A proline near the start of a helix stood in the middle of the binding site on the target, an HTH marR-type domain-containing protein. Small side chains continued along the helix beyond its ring, and charged residues lay around the rim.

The target sequence was: MAATGGGYAEGRDRPRGSGPAAPESGGRTESESGDPTAPGSGGPTESGSSPARAGDSPGTGTAPARAGRPGATPAQALHAMDGLIATSMFGQQEMAQRLGLNVTDLTCFGYVLEAGENLVTAGDLAARAHVTTGAVTGILNRLERAGYVTRRPDPADRRRVRIAPVPDAVARVTALYGPYYARLNAQFDDYSPEEVAVLHDWFTRTRELMSDHLDGIRRGTAC

The starting design, a helical minibinder of 64 residues, was: SNPKEEFENSPLGKIIKFLEKVLQEAIDMVTDMIKNGSKDYDRIERLLEAIEIIEEQIEVFKSQ

Modelled complex:
Amino acid sequence: MAATGGGYAEGRDRPRGSGPAAPESGGRTESESGDPTAPGSGGPTESGSSPARAGDSPGTGTAPARAGRPGATPAQALHAMDGLIATSMFGQQEMAQRLGLNVTDLTCFGYVLEAGENLVTAGDLAARAHVTTGAVTGILNRLERAGYVTRRPDPADRRRVRIAPVPDAVARVTALYGPYYARLNAQFDDYSPEEVAVLHDWFTRTRELMSDHLDGIRRGTAC
Amino acid sequence: SNPKEEFENSPLGKIIKFLEKVLQEAIDMVTDMIKNGSKDYDRIERLLEAIEIIEEQIEVFKSQ
């Protein structure tokens, strides 16, 4: 249980919805740690097609075949994950501040972007955030007032409302996250397809573990 | 299989396709506002800036 954010409190300081509405697209992001790519990352997953590698290391002018990875222990992996979680939490807070949003609202905007061309309903968002539709209505009202989304009738069922992102909001969020996401995609050039599959499995299963844990905690508080 | 379709279904291709649709929406919005004589010049300016930014981000992703 993270001390600072401490309270398991719905509210502005909870980094991410922990919804078991598994966002499917690979759950690349881990658990609580505010996914810095959440707003723009939903649909896109990383594939190792990027050309630029960080750190063209000296002394490898005739680079050998890709070397094996150094070994690591489970304790080292969990330590690295804890660091990533902490950095992501602070990063999400920083991004929300720069965008004039609280973290909850930015996270929900991320779900809207993740849907891409398949616009989401308020019910979809409520399910993913594990909150009532009433709570999501408040989030959407703030996002709409801030110029991030509009409500549109669903063309297939006019009784339903779909949530569409506003283009200038997409531009602002993409400019803030896009260069990082591009570098993150490029980082996968250093991983084999098998290694990427292991990462996908780990993140998917770990997200489910955290969601189940949070659901258990929430049963003692409401909802 | 079709290499163009394979790229379009990749993660980077999906991001680019989404941004291209948002870009077209922004262009359509500006066009409609001008045709209707809109005086909301601040919003037109924001949309024009958004068009430029989205084009730049598409290029960032294409250079990967």
């Amino acid at each position: 249980m993270a001390a600072t954010g401490g309270g398991y409190a719905e509210g502005r300081d909870r980094p991410r919805g922990s919804g078991p509405a598994a966002p499917e697209s690979g759950g690349r992001t881990e658990s609580e740690s505010g996914d810095p790519t959440a707003p723009g990352s939903g649909g896109p997953t990383e594939s190792g097609s990027s050309p630029a590698r960080a750190g063209d290391s000296p002394g490898t002018g005739t680079a050998p075949a890709r070397a094996g990875r150094p070994g690591a222990t489970p304790a080292q992996a969990l330590h690295a994950m804890d660091g990533l979680i902490a950095t992501s939490m602070f990063g999400q807070q920083e991004m929300a501040q720069r965008l004039g949003l609280n973290v909850t609202d930015l996270t929900c905007f991320g779900y809207v972007l993740e849907a891409g061309e398949n616009l989401v309903t308020a019910g979809d968002l409520a399910a993913r955030a594990h909150v009532t539709t009433g709570a999501v209505t408040g989030i959407l009202n703030r996002l709409e007032r801030a110029g991030y989304v509009t409500r549109r009738p669903d063309p297939a069922d006019r009784r339903r409302v779909r949530i569409a992102p506003v283009p200038d909001a997409v531009a602002r969020v993409t400019a803030l996250y896009g260069p990082y996401y591009a570098r993150l995609n490029a980082q996968f050039d250093d991983y084999s397809p098998e290694e990427v599959a292991v990462l996908h499995d780990w993140f998917t299963r770990t997200r489910e573990l955290m969601s189940d844990h949070l659901d258990g905690i929430r049963r003692g508080t409401a909802c | 299989s079709n290499p163009k379709e394979e790229f379009e279904n990749s993660p980077l291709g999906k991001i680019i396709k989404f941004l291209e649709k948002v870009l077209q929406e922004a262009i359509d919005m500006v066009t409609d506002m001008i045709k209707n004589g809109s005086k909301d010049y601040d919003r037109i300016e924001r949309l024009l800036e958004a068009i430029e930014i989205i084009e730049e981000q598409i290029e960032v992703f294409k250079s990967q």

All structures and binding effects described here were computed and, however plausible, remain unmeasured predictions.

The binder's second helix set V22, E25, A26 and M29 around that proline, target P167, while its third helix followed the target from D168 to A182. Each trial made one or more replacements in the template, the best design up to that point, and was judged against it.

The first trial combined L19Q, R46L and F61V, and the predicted hold on the target became far looser. In the template, L19 had rested on target T174, R46 had formed a salt bridge with target D168, and F61 had covered target G178, Y181 and A182. The variant could not be placed reliably. Added polarity, a lost charge and a missing ring were all plausible causes, and could not be told apart.

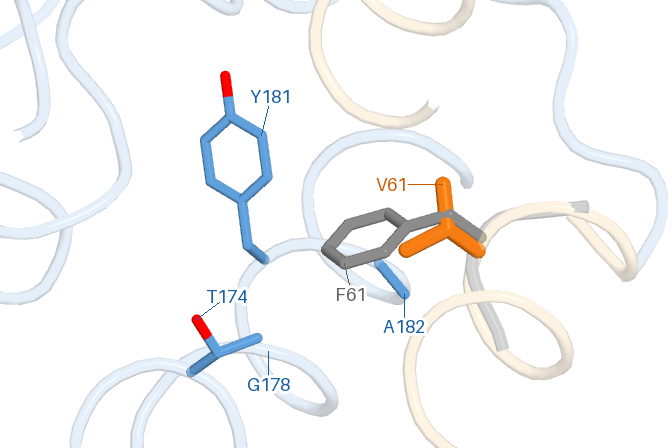
F61V, with the variant laid onto the earlier pose, showing the old side chain in gray, the new in orange, and target T174, G178, Y181 and A182 in blue. Each close-up shows one of several predicted models, with close polar atoms joined by dashes; the text follows the consensus of the predictions, so the two can differ.

With the template as the baseline, Q57L left predicted affinity about level. The glutamine, on the third helix, had lain against target T174; the leucine met target G178 and P179. The binder shifted, gaining contacts with target A171 and D168, but its F18 left target L113 and G116 and its R46 neared the like charge of target R172. Gains and losses may have cancelled, and glutamine stayed.

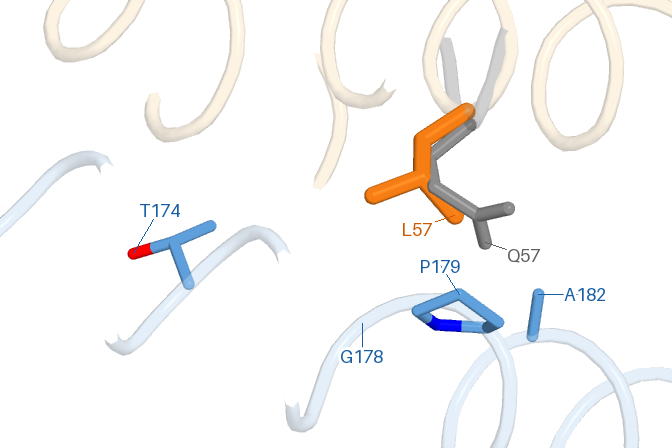
Q57L, with the old binder laid onto the new pose, beside target T174, G178, P179 and A182.

Computationally, the binder carrying I15W bound more favorably than the template. The isoleucine, on the second helix, had touched target Y181, whereas the tryptophan lay against R14 and P15 in the target's glycine-rich N-terminal stretch. Its broad ring presumably buried enough surface to outweigh the contacts that binder L12 and F61 lost as the pose adjusted. I15W was carried forward.

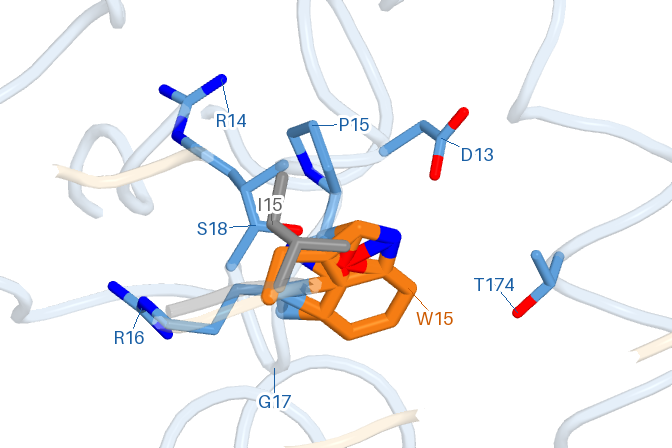
I15W, with the old binder laid onto the new pose, beside target D13 through S18 and T174.

In comparison to the new template, the binder carrying M29V showed a loss of predicted affinity. Methionine had reached from the second helix to target P167, and with valine no dependable arrangement emerged. A short side chain that branches next to the backbone may have been less able to settle around the proline, and valine also suits helices less well.

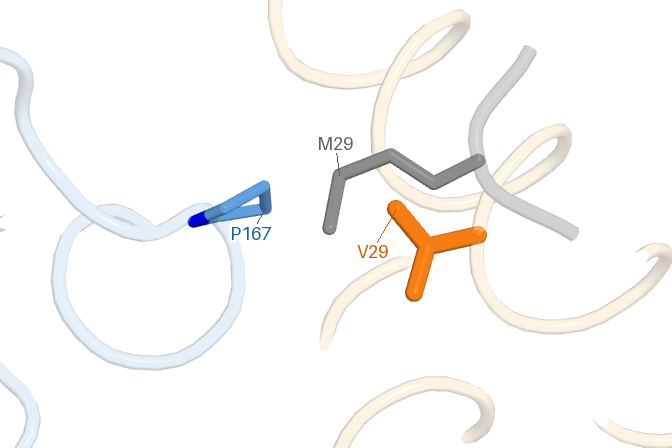
M29V beside target P167.

Relative to the template, E6D seemed to leave modelled complex formation essentially unaffected. Neither acid made a lasting contact with the target from this position on the first helix, although the pose moved. Shortening a side chain outside the interface while keeping its charge apparently mattered little, and E6 was retained.

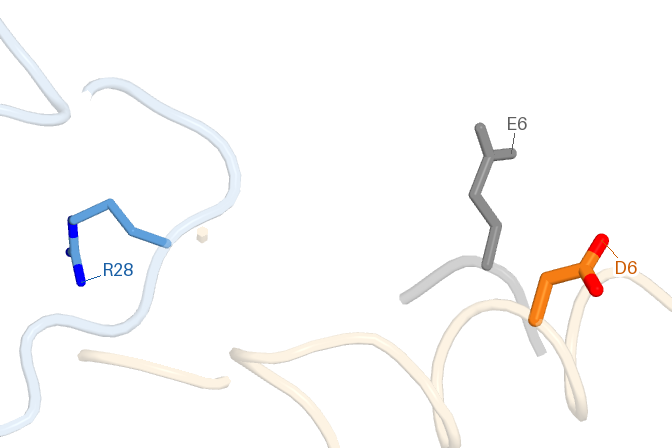
E6D, shown with target R28.

The next replacement was W15D, and the computed hold was much looser. The tryptophan had lain on target R14 and P15, but the aspartate variant had no well-defined position. An arginine nearby might have seemed a partner for an acid; the result suggested that the ring's surface was worth more than any such attraction.

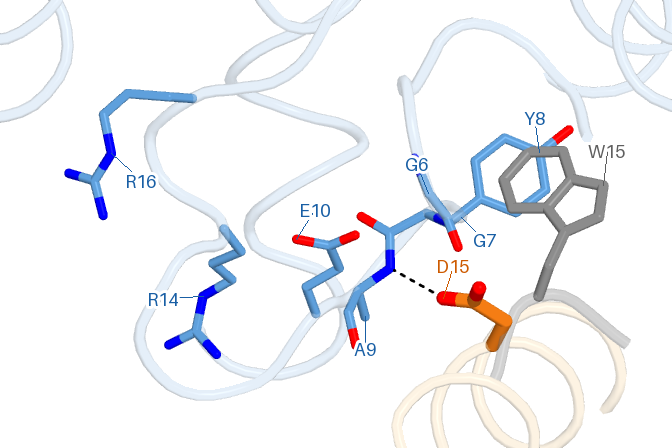
W15D, shown with target G6 through E10, R14 and R16.

Taking the template as the baseline, F7W, L47E and I53K together lowered predicted affinity. Binder position 7 made no stable target contact in either form. On the third helix, E47 brought an acid close to target D168, which the leucine had only grazed, and K53 merely brushed target A171 where isoleucine had covered both A171 and A175. Binder Q57 gained a hydrogen bond to the backbone of target A171, but R46 lost its salt bridge. Disturbed charge pairing or poorer nonpolar packing could each have been responsible, and none of the replacements was kept.

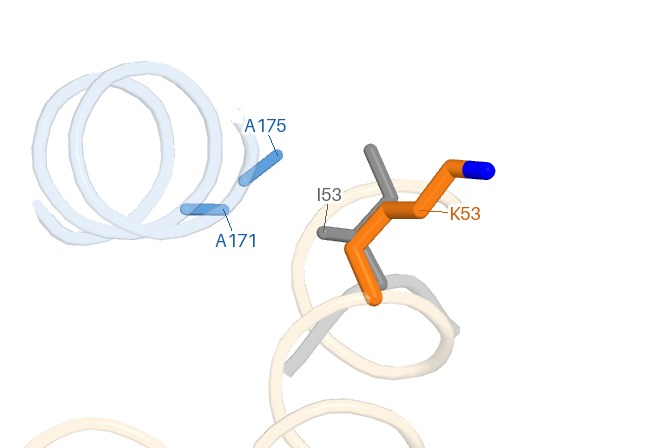
I53K beside target A171 and A175.

In the calculations, the binder carrying K21W bound comparably to the template. The lysine, on the second helix, had leaned on target E117. Tryptophan kept that contact and added target P165, while binder F61 returned to target Y181. The extra packing may only have repaid the loss of a positive charge beside an acid. K21 remained.

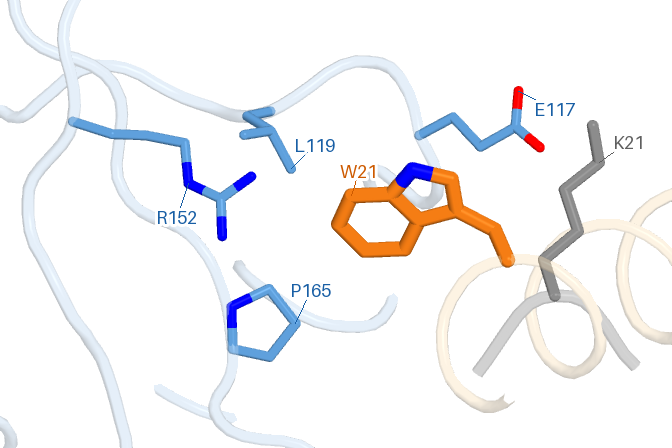
K21W among target E117, L119, R152 and P165.

Compared with the template, the V22W binder showed a large loss of predicted affinity. Valine had fitted against target P167 and V170 at the center of the interface, and no trustworthy complex was found with tryptophan. The ring was probably too large to let the second helix close against the target.

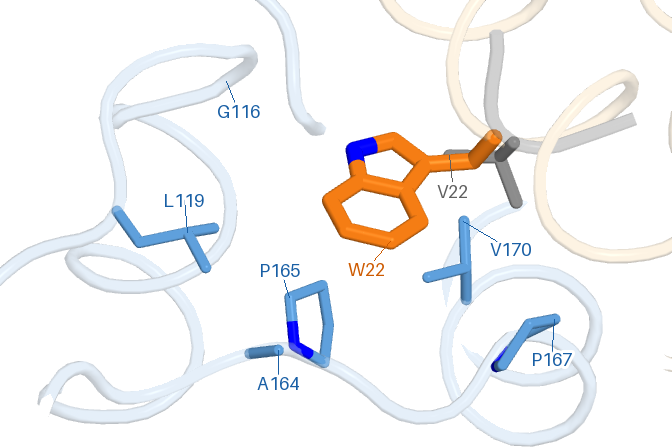
V22W among target G116, L119, P165, P167 and V170.

Relative to the template, I54L was predicted to favor complex formation. Both isomers sat against target A171 from the third helix, and although the pose shifted, the contacts did not explain the gain. Leucine's different branching, or its greater preference for helices, may have helped. I54L joined I15W in the template.

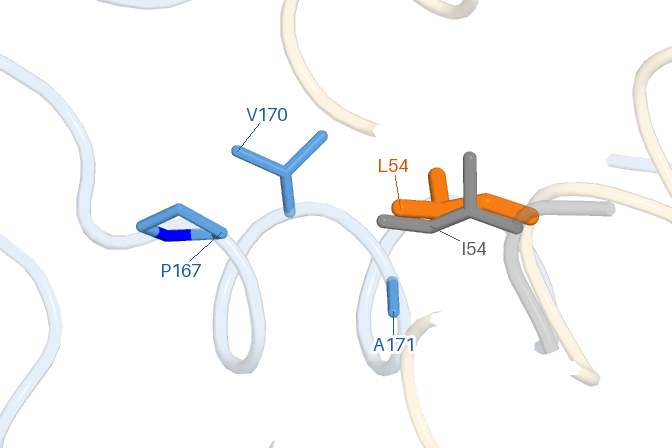
I54L beside target P167, V170 and A171.

The replacement F18E followed, and the modelled grip on the target was far looser. From the second helix, the phenylalanine had covered target L113 and the loop residue G116; the glutamate variant found no convincing placement. Glycine leaves backbone exposed for a flat ring to lie on, whereas a carboxylate would be costly to bury there and might have been repelled by target E117.

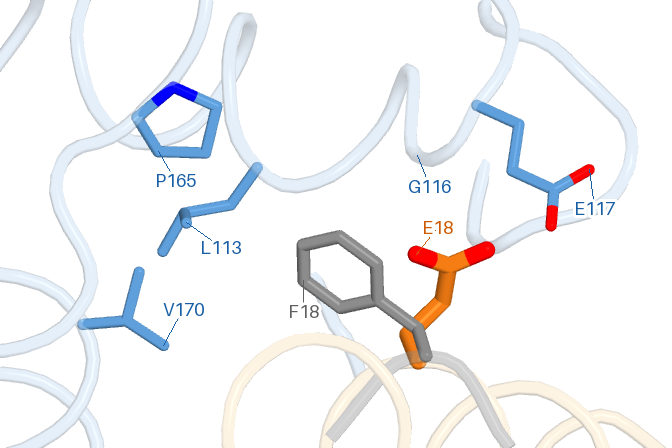
F18E among target L113, G116, E117, P165 and V170.

Against the template baseline, W15V sharply lowered predicted affinity. In this template the tryptophan had rested on target P20. Valine found no steady partner, and binder I53 slipped off target A175. Taken with the isoleucine and aspartate variants, this suggested that binder position 15 needed size and reach as well as nonpolar character, although the ring's changing partners left its exact seat uncertain.

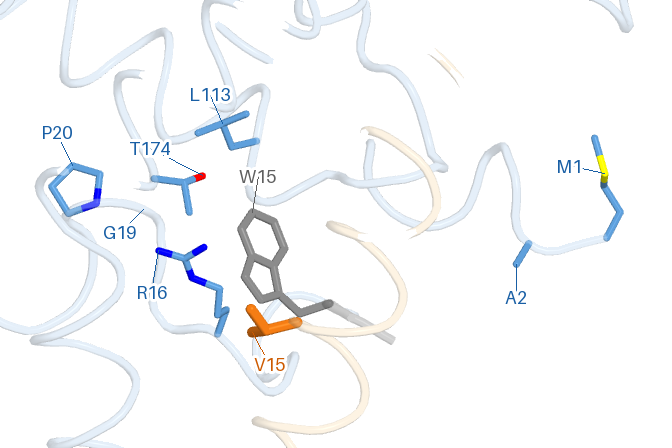
W15V, shown with target R16, G19, P20, L113 and T174.

Computationally, the binder carrying K4E, L19Y and M29Q compared favorably with the template. Binder position 4 had no persistent target contact before or after. Where L19 had only skimmed target V170 and T174, tyrosine pressed against both and formed a hydrogen bond with the threonine, while Q29 touched target P167 more lightly than methionine had. Binder W15, K17 and F18 also gained contacts with target E114, E117 and P165, respectively. The tyrosine offered the most visible explanation, but its share was not isolated. All three replacements were carried forward.

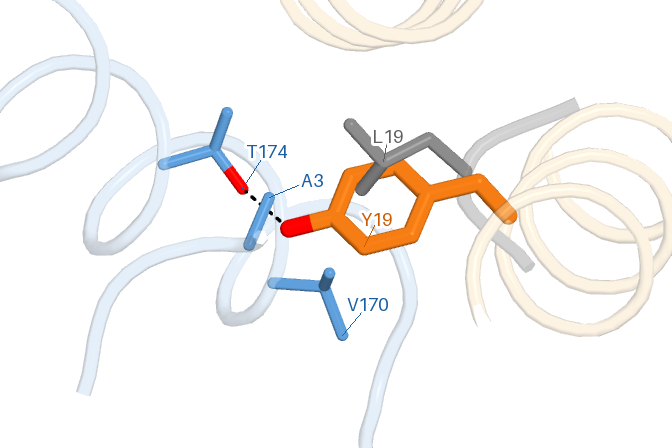
L19Y, shown with target A3, V170 and T174.

In comparison to this template, the binder carrying Q29F showed a steep loss of computed affinity. The glutamine had just brushed target P167, whereas phenylalanine lay across target V166, P167 and D168, with the binder in a different pose. The rigid ring may have won those contacts by displacing the rest of the interface. As with valine earlier, the position seemed better served by a flexible, unbranched chain.

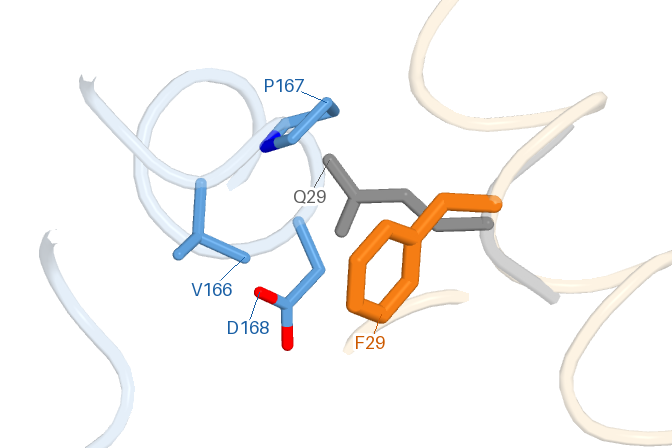
Q29F, with the old binder laid onto the new pose, beside target V166, P167 and D168.

Relative to the template, E25W seemed to strongly disfavor complex formation in the model. The glutamate had made a salt bridge from the second helix to R152 on a target strand, and the variant could not be positioned with confidence. Losing that pair was a likely cause, though added bulk near target P167 could also have contributed.

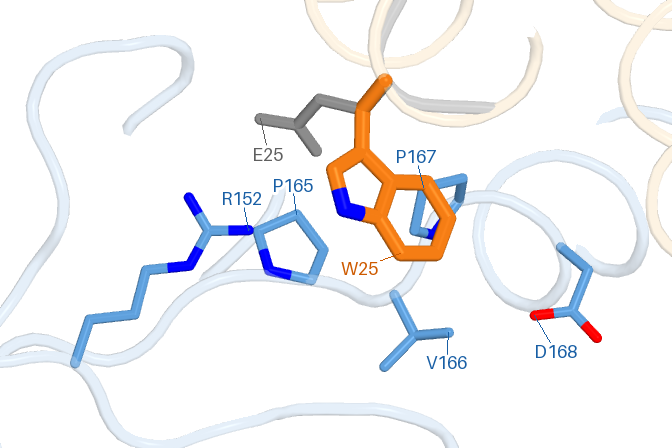
E25W, with the variant laid onto the earlier pose, beside target R152 and P165 through D168.

With the replacement Y19A, the predicted hold became much looser. The tyrosine's packing on target V170 and T174 disappeared along with its hydrogen bond, and alanine made no lasting contact. Binder W15 moved from target L113 and E114 to T174, and K17 parted from target E117. The tyrosine thus appeared to support its neighbors as well as itself, though the trial did not separate the value of its ring from that of its hydroxyl.

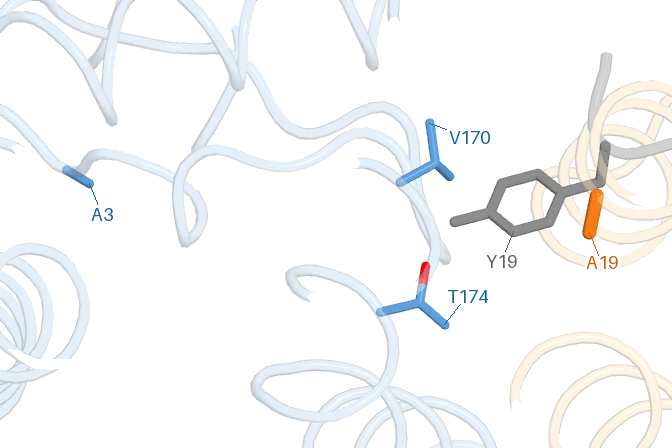
Y19A, shown with target A3, V170 and T174.

With the template again as the baseline, A50M greatly reduced expected affinity. The alanine, on the third helix, had sat directly against target D168, the partner of binder R46. The methionine variant gave no reliable complex, probably because the two helices approached too closely to admit a long side chain.

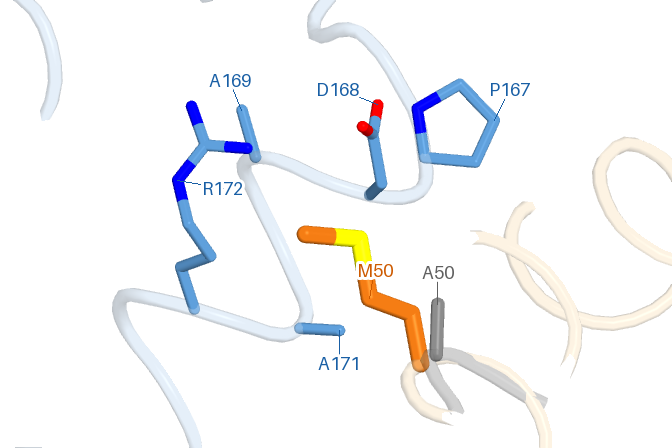
A50M, with the variant laid onto the earlier pose, beside target P167, D168, A169, A171 and R172.

By computation, the binder carrying V22L bound about as well as the template. Leucine met target P167 and V170 as valine had, while the binder shifted so that W15 left target L113 and Q64 left target N185. The site apparently had room for one more carbon, though not for tryptophan. Valine was kept.

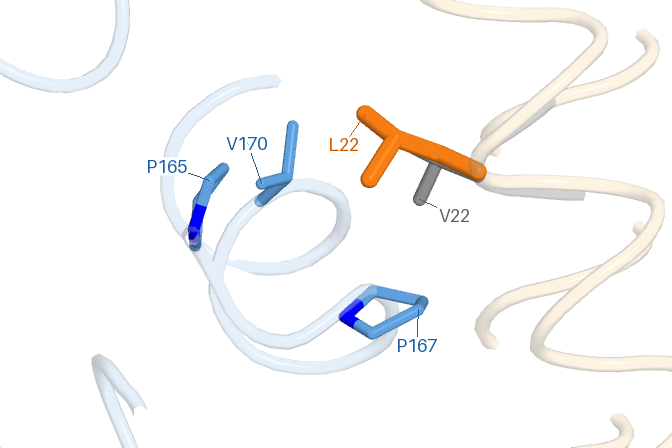
V22L beside target P165, P167 and V170.

The best design overall carried K4E, I15W, L19Y, M29Q and I54L. Its interface was modelled with confidence, and its predicted binding was far better than that of the starting design.

Its sequence was: SNPEEEFENSPLGKWIKFYEKVLQEAIDQVTDMIKNGSKDYDRIERLLEAIEILEEQIEVFKSQ

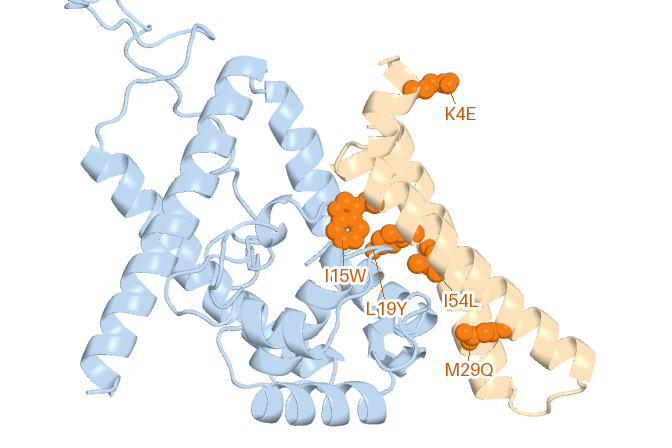
The whole final complex, with the target in pale blue, the binder in pale orange, and the side chains that differ from the start as orange spheres.

The predictions favored a binder whose second helix presented three aromatic side chains: W15 on target L113 and E114, F18 over target L113, G116 and P165, and Y19 on target V170 and T174, with a hydrogen bond to the latter. Nearer the central proline they favored modest nonpolar residues, with valine or leucine at binder position 22, alanine at 50, and I53 and L54 against target A171. Two salt bridges flanked this surface, from binder E25 to target R152 and from binder R46 to target D168, although R46, like I53, was only ever replaced alongside other residues. Binder position 29 did best with a flexible, unbranched chain, while positions 6, 21 and 57 each tolerated the one alternative tried.

The predictions weighed against trading the aromatic residues for small or acidic ones, giving up the paired charges, or placing bulky side chains at binder positions 22, 25, 29 and 50, around target P167 and D168.